# Nanobody edits against TmlT

The target is the TmlT protein from Gammaproteobacteria.

Target sequence: MTLAQGNYHIAISAEQLTDGQSMALKINGYNILLCKFDDQYYAFKNSCPHQSRPMTNAKVKAGKLICPMHGAQFSLSDGASMGSLTNRPLTRYEILVDNNAVHIKLPNEIESVSC

Starting nanobody, numbered sequentially like the target: EVQLLESGGGEVQPGGSLRLSCAASGFTFSNNAMSWYRQAPGKQREWVSTIRSDGNTGYAESVKGRFTISRDNAKNTLYLQMSSLRAEDTAVYYCAAIVQSENRRPTQTYEITVYWGQGTLVTVKP

Predicted complex (target, then binder):
Amino acid sequence: MTLAQGNYHIAISAEQLTDGQSMALKINGYNILLCKFDDQYYAFKNSCPHQSRPMTNAKVKAGKLICPMHGAQFSLSDGASMGSLTNRPLTRYEILVDNNAVHIKLPNEIESVSC
Amino acid sequence: EVQLLESGGGEVQPGGSLRLSCAASGFTFSNNAMSWYRQAPGKQREWVSTIRSDGNTGYAESVKGRFTISRDNAKNTLYLQMSSLRAEDTAVYYCAAIVQSENRRPTQTYEITVYWGQGTLVTVKP
């Protein structure tokens, strides 16, 4: 039950997030899409690789995240693209859940993994 | 402007106790989660404990049963009561405020800013 070690973890209350929905967060300049499906949480950079648009209010269905702009689909488990609109995957963030708080591992503030 | 000022660090023998304090200003203290983090020499900063605005608490496994986080909303002060201290608890301890924007609409982006104090050193003698 030990939280993962790394740069640092930010504890977020996500009680309002229901299965099949997503929640947009901006934490110290990092744009994050937090998703819930099948009682599990997933965190991604909130920028669709198709056209670099936010995926705010994206639906989550059948293990896939569906970008609201043009319907590009991505696997929740690894972020891989599941269609022909783009071959670029989502950028994932590591998370851990403890006591109804979601802990999102963020870089040590300096490095952006992808734009 | 958000300010977080930690105090209460010092040297202590193994098995001893210390109480850390964090005086907070510049935001609505009672509405926001507060956390303690620590950073040992040569290590990454790690989470220790969080107390949410509703009073719910969480602890890293390494400190459960030994550390107690609390808050006094009237004094805008966060506390960490540390007991049964061990050499591996030696670190600089940081107060953190997790401040959400005033956005109350559920479909909007939730902006969260994490503010850090300057830290207070706790040394547990070998």

Every structure and binding effect here comes from computation, and none from measurement.

## CDR3 and the target strand around L25

Q: Evaluate R52N in the binder's CDR2 with Y110P in its CDR3: better predicted binder, worse, or equivalent?

A: Worse. In the starting design, our first incumbent, R52 forms a salt bridge with target E15. Y110 rests against target M23 and L25 while its backbone hydrogen-bonds to A24 and K26. Asparagine removes the charge, and proline the ring and a backbone NH. The mutant cannot be placed reliably, and either edit could be responsible.

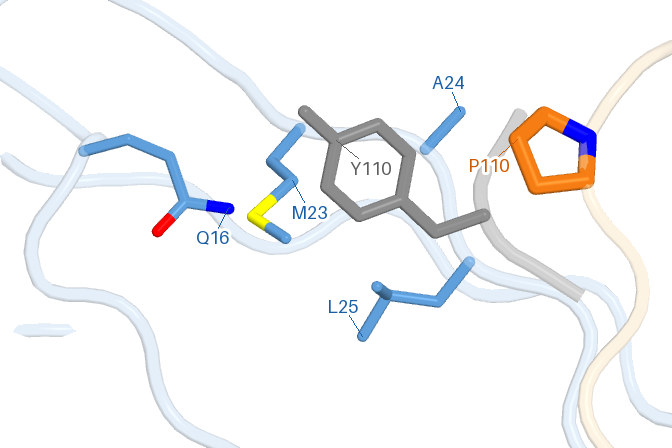
Y110P laid onto the incumbent's pose, with the old side chain gray, the new one orange, and target Q16, M23, A24 and L25 blue. The close-ups each come from a single predicted structure, whose polar contacts are dashed; only those that persist from model to model count as bonds in the text.

Q: Should we expect T109N, in CDR3, to leave binding intact or change it?

A: Expect a change for the worse. T109 nestles against target A24, L25 and K26, whereas the mutant finds no convincing pose. Threonine's beta-branching suits an extended backbone, a preference asparagine lacks, which may matter beside a strand.

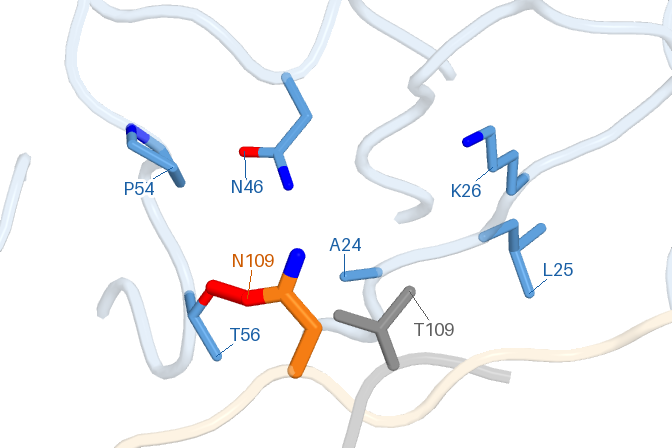
T109N beside target A24, L25 and K26.

Q: Do the CDR3 edits T107V and Y110D together improve or worsen predicted binding?

A: They worsen it. T107 only grazes target T56 and N57, while Y110 covers M23 and L25. The mutant's placement is uncertain. Aspartate's charge against those greasy target residues is a plausible cause, though it is not isolated here.

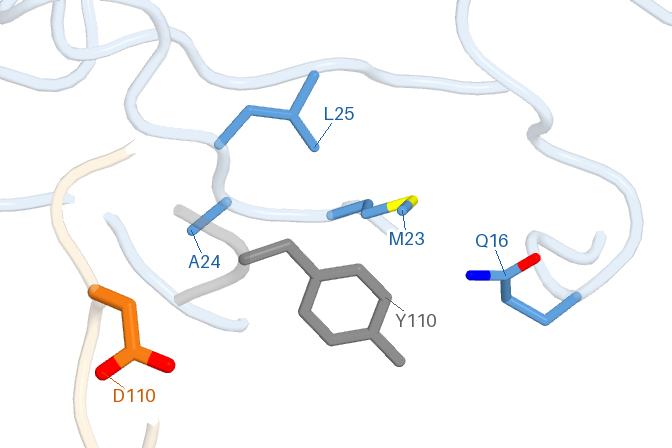
Y110D laid onto the incumbent's pose, near target M23 and L25.

Q: Which bin takes Q108Y with T109W: stronger predicted binder, weaker, or no change?

A: Weaker. Binder Q108 just brushes target A24, and T109 sits against A24 through K26. Two aromatic replacements may crowd that strand, but there is no trustworthy pose to show it.

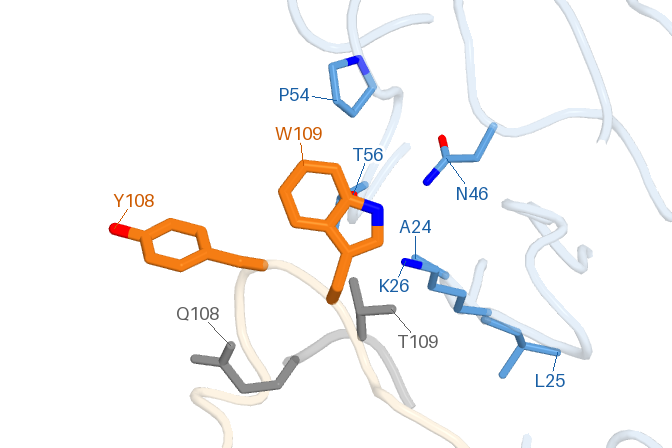
Q108Y and T109W with target A24, L25, K26 and T56.

Q: Is T109L predicted to make a better binder, a worse one, or an equivalent one?

A: A worse one. Threonine's packing on target A24 through K26 gives way to an unresolved arrangement. A longer, greasier side chain apparently cannot stand in for its compact shape.

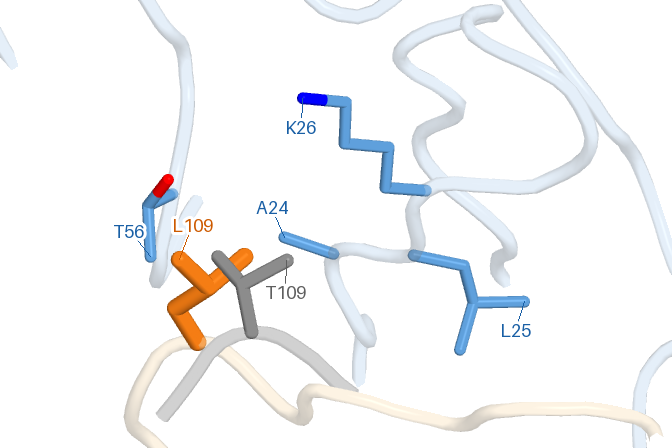
T109L near target A24, L25, K26 and T56.

Q: Should we expect Y110P alone to leave binding intact or change it?

A: Expect it to stay about intact, so the incumbent remains. Proline keeps the backbone bond to target K26, but loses the one to A24 and the packing on M23 and L25. The contacts do not explain why this costs so little. The result does implicate R52N in the first mutant's decline, at least alongside proline.

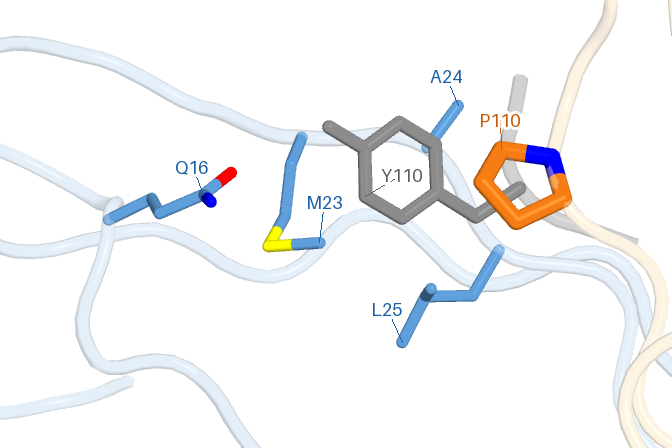
Y110P with target Q16, M23, A24 and L25.

Q: Can you tell whether I112S, further along CDR3, improves or worsens modelled binding?

A: It worsens it. I112 lies against target I12 and I27 and pairs its backbone with K26 and N28. With serine, no dependable pose emerges, probably because a small polar group cannot replace that hydrophobic contact.

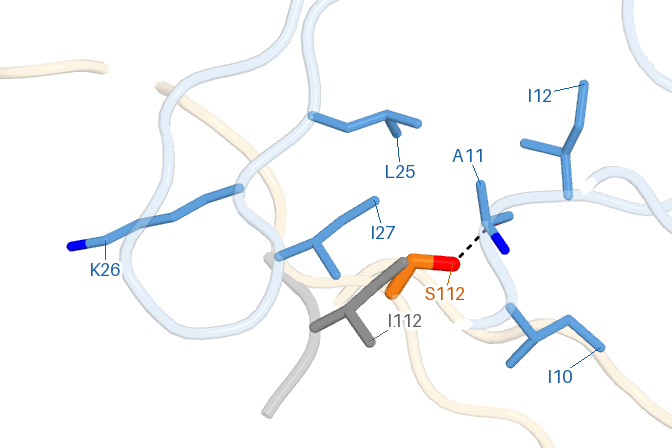
I112S among target I10, A11, I12 and I27.

Q: Where does T109D belong: stronger predicted binding, weaker, or no change?

A: Weaker. T109 touches target K26, so an acid might seem attractive, yet the mutant has no settled position. Like asparagine, aspartate is poorly suited to strands, which may outweigh any attraction to the lysine.

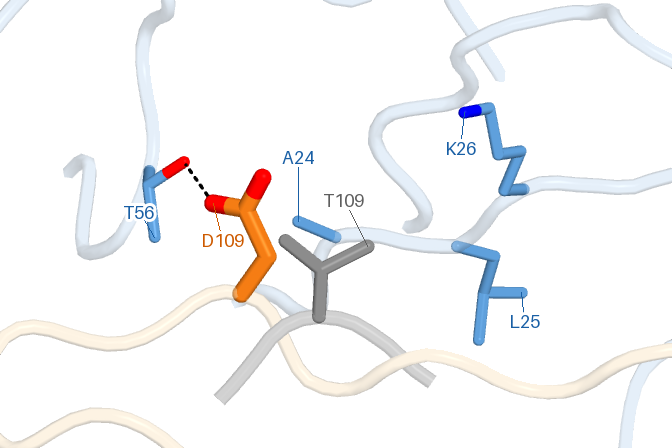
T109D beside target A24, L25, K26 and T56.

Q: Evaluate T109I with T113I, both in CDR3: better, worse, or equivalent in the predictions?

A: Worse. T109 packs along target A24 through K26, and T113 only skims N28. The mutant's contacts cannot be assigned. Isoleucine keeps beta-branching, so threonine's size or hydroxyl may also count at 109, although the second edit clouds that inference.

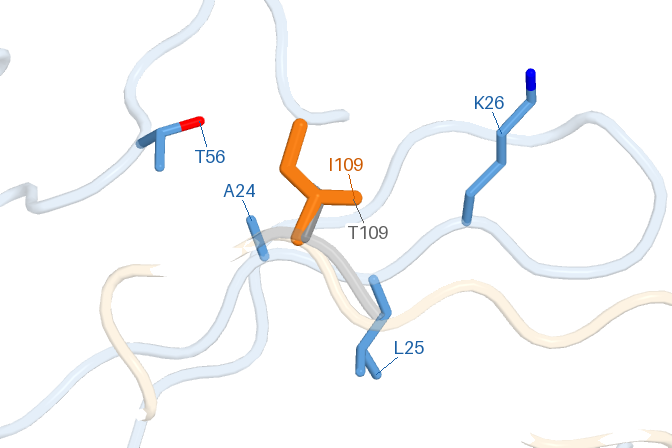
T109I with target A24, L25, K26 and T56.

Q: Would you expect Y110L to leave binding intact or change it?

A: It changes predicted binding for the better, and this mutant becomes the incumbent. Leucine keeps both backbone bonds, to target A24 and K26, and the packing on L25, while giving up M23. Elsewhere, binder Y37, W47 and T50 gain contact with target Y8, H9 and A11, respectively. A smaller hydrophobic side chain may let that whole face settle closer.

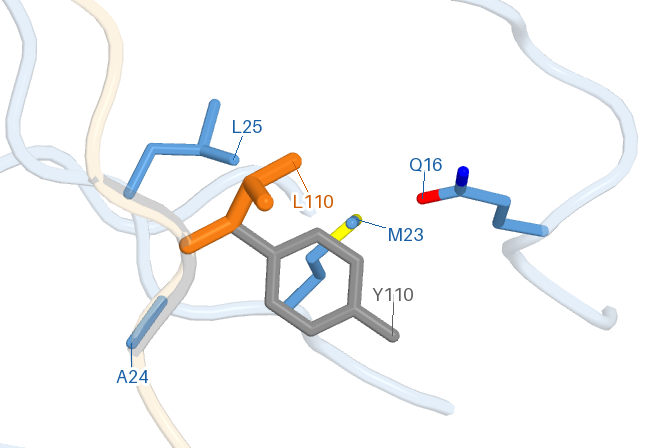
Y110L beside target Q16, M23, A24 and L25.

Q: Does pairing I98M with E111Q in CDR3 improve or worsen computed binding?

A: It worsens it greatly. In the incumbent, I98 leans on target I10 and E111 on K26, but the mutant has no credible placement. Methionine adds flexibility, and glutamine removes a negative charge beside a lysine. Either could contribute.

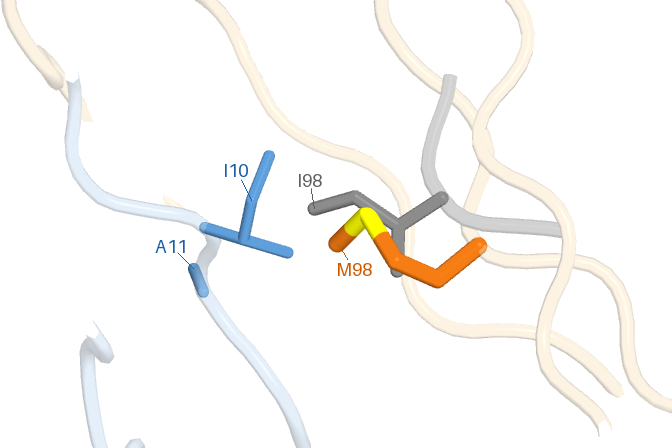
I98M near target I10 and A11.

## The middle of CDR3 and the interface rim

Q: How would you sort R104Y with T107G: stronger predicted binder, weaker, or no change?

A: Stronger, and both edits join Y110L in the incumbent. Neither old residue holds a steady contact. Now Y104 lightly meets target Q16 and M23, and G107 grazes T56 and N57. Binder Q44 gains a hydrogen bond to target N108, while binder Q108 leaves target T56. Glycine may relax the loop, or tyrosine may suit the nearby methionine, but such faint contacts do not settle it.

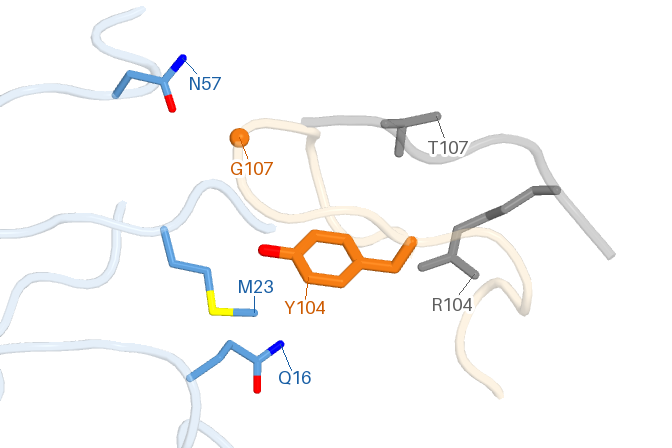
R104Y and T107G near target Q16, M23 and N57, with the old binder laid onto the new pose.

Q: Evaluate N56G in CDR2 with Y104M: better modelled binder, worse, or equivalent?

A: Worse. N56 brushes target N99, and Y104 brushes Q16 and M23, whereas neither replacement keeps a lasting contact. The pose shifts, and binder L110 loses the packing it has on target M23 in the incumbent. These rim residues may help position the binder, though their effects cannot be separated.

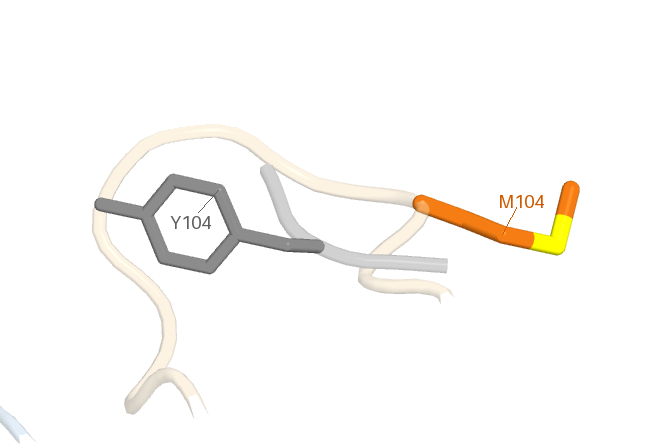
Y104M with the old binder laid onto the new pose and no target residue close enough to draw.

Q: Should we expect Y104R with T109N to preserve binding or change it?

A: Expect a large change for the worse. Y104's light touch on target Q16 and M23 and T109's packing on A24 through K26 give way to an uncertain pose. T109N is already unfavorable alone in the starting design, and restoring arginine may add to the cost.

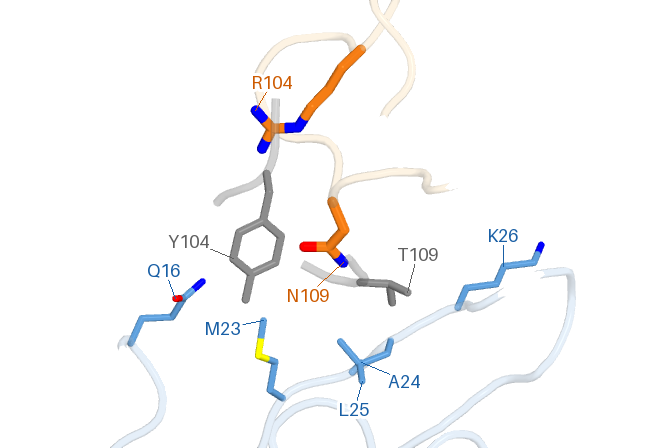
Y104R and T109N laid onto the incumbent's pose, with target Q16 and M23 through K26.

## The base of CDR3

Q: Can you tell whether I98H improves or worsens predicted binding?

A: It improves it greatly, and the edit is carried forward. In the incumbent, I98 scarcely reaches target I10 and A11, whereas histidine sits against I10. The pose shifts: binder Y37 moves its hydrogen bond from the backbone of target H9 to that of Y8, binder E46 meets target G6, and binder W47 pairs backbones with G6. Binder Q44 loses its bond to target N108, and binder T50 leaves target A11. The flat, polar ring may help mainly by reseating the framework.

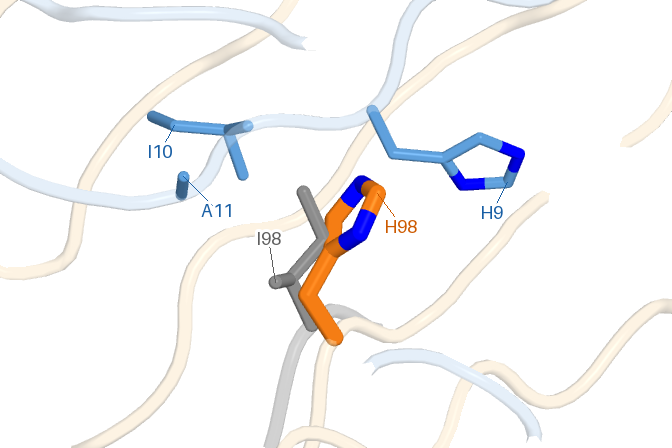
I98H with target H9, I10 and A11.

Q: Which bin suits I112F: stronger computed binding, weaker, or no change?

A: Far weaker. I112 contacts target A11 and I27. Phenylalanine keeps A11 and the backbone bonds to K26 and N28, but loses I27. Binder W47 and E61 also part from target D98 and L3, respectively, although binder Q44 regains its bond to target N108. The ring seems a poor fit for a spot that suits isoleucine.

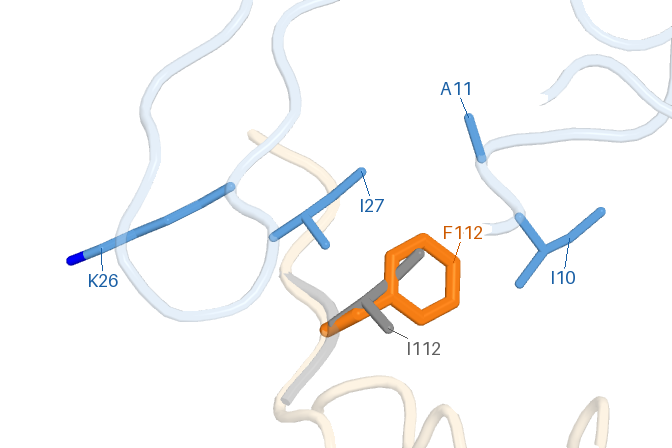
I112F among target I10, A11, K26 and I27.

Q: Evaluate V114S: better predicted binder, worse, or equivalent?

A: Worse. V114 rests against target H9 and N28. Serine keeps the backbone hydrogen bond to N28 and adds one from its side chain, but gives up the packing. Binder Y37 gains target N7, while binder E46 and W47 lose target G6, and W47 loses D98 too. The new hydrogen bond apparently cannot repay those losses.

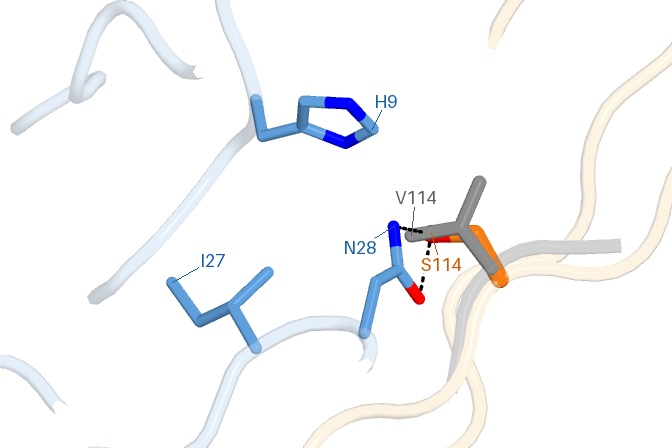
V114S beside target H9, I27 and N28.

## The whole interface

The best design carries I98H, R104Y, T107G and Y110L, and is predicted to bind far better than the start.

Its sequence: EVQLLESGGGEVQPGGSLRLSCAASGFTFSNNAMSWYRQAPGKQREWVSTIRSDGNTGYAESVKGRFTISRDNAKNTLYLQMSSLRAEDTAVYYCAAHVQSENYRPGQTLEITVYWGQGTLVTVKP

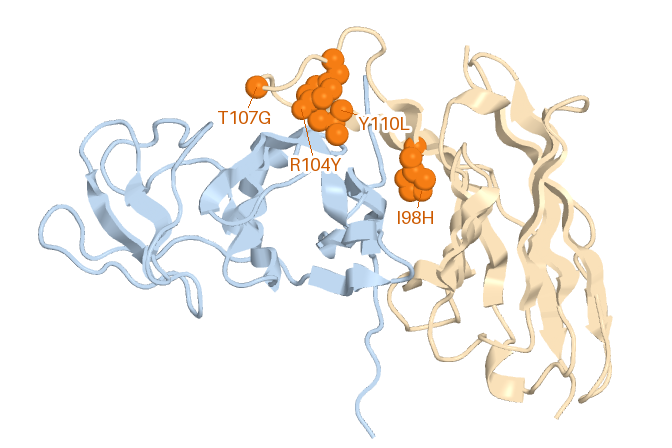
The final complex, with the target pale blue, the binder pale orange, and side chains that differ from the start as orange spheres.

The predictions favor a CDR3 that pairs its backbone with target A24, K26 and N28 and presents closely fitting side chains. That means threonine at binder 109, leucine at 110 over target M23 and L25, isoleucine at 112 against target A11 and I27, and valine at 114 beside target H9 and N28. Histidine is favored at binder 98, against target I10. Binder Y104 and G107 are supported as a pair, and the case for keeping R52 and E111 also rests on combined edits.

The modelled framework carries contacts too, though no mutant tests them: binder Y37 and W47 bring aromatic surface to target Y8, and binder K64 forms a salt bridge with target D98.

The predictions argue against asparagine, aspartate or leucine at binder 109, serine at 112 or 114, and phenylalanine at 112. Along this strand, TmlT appears to reward fit over added bulk or polarity.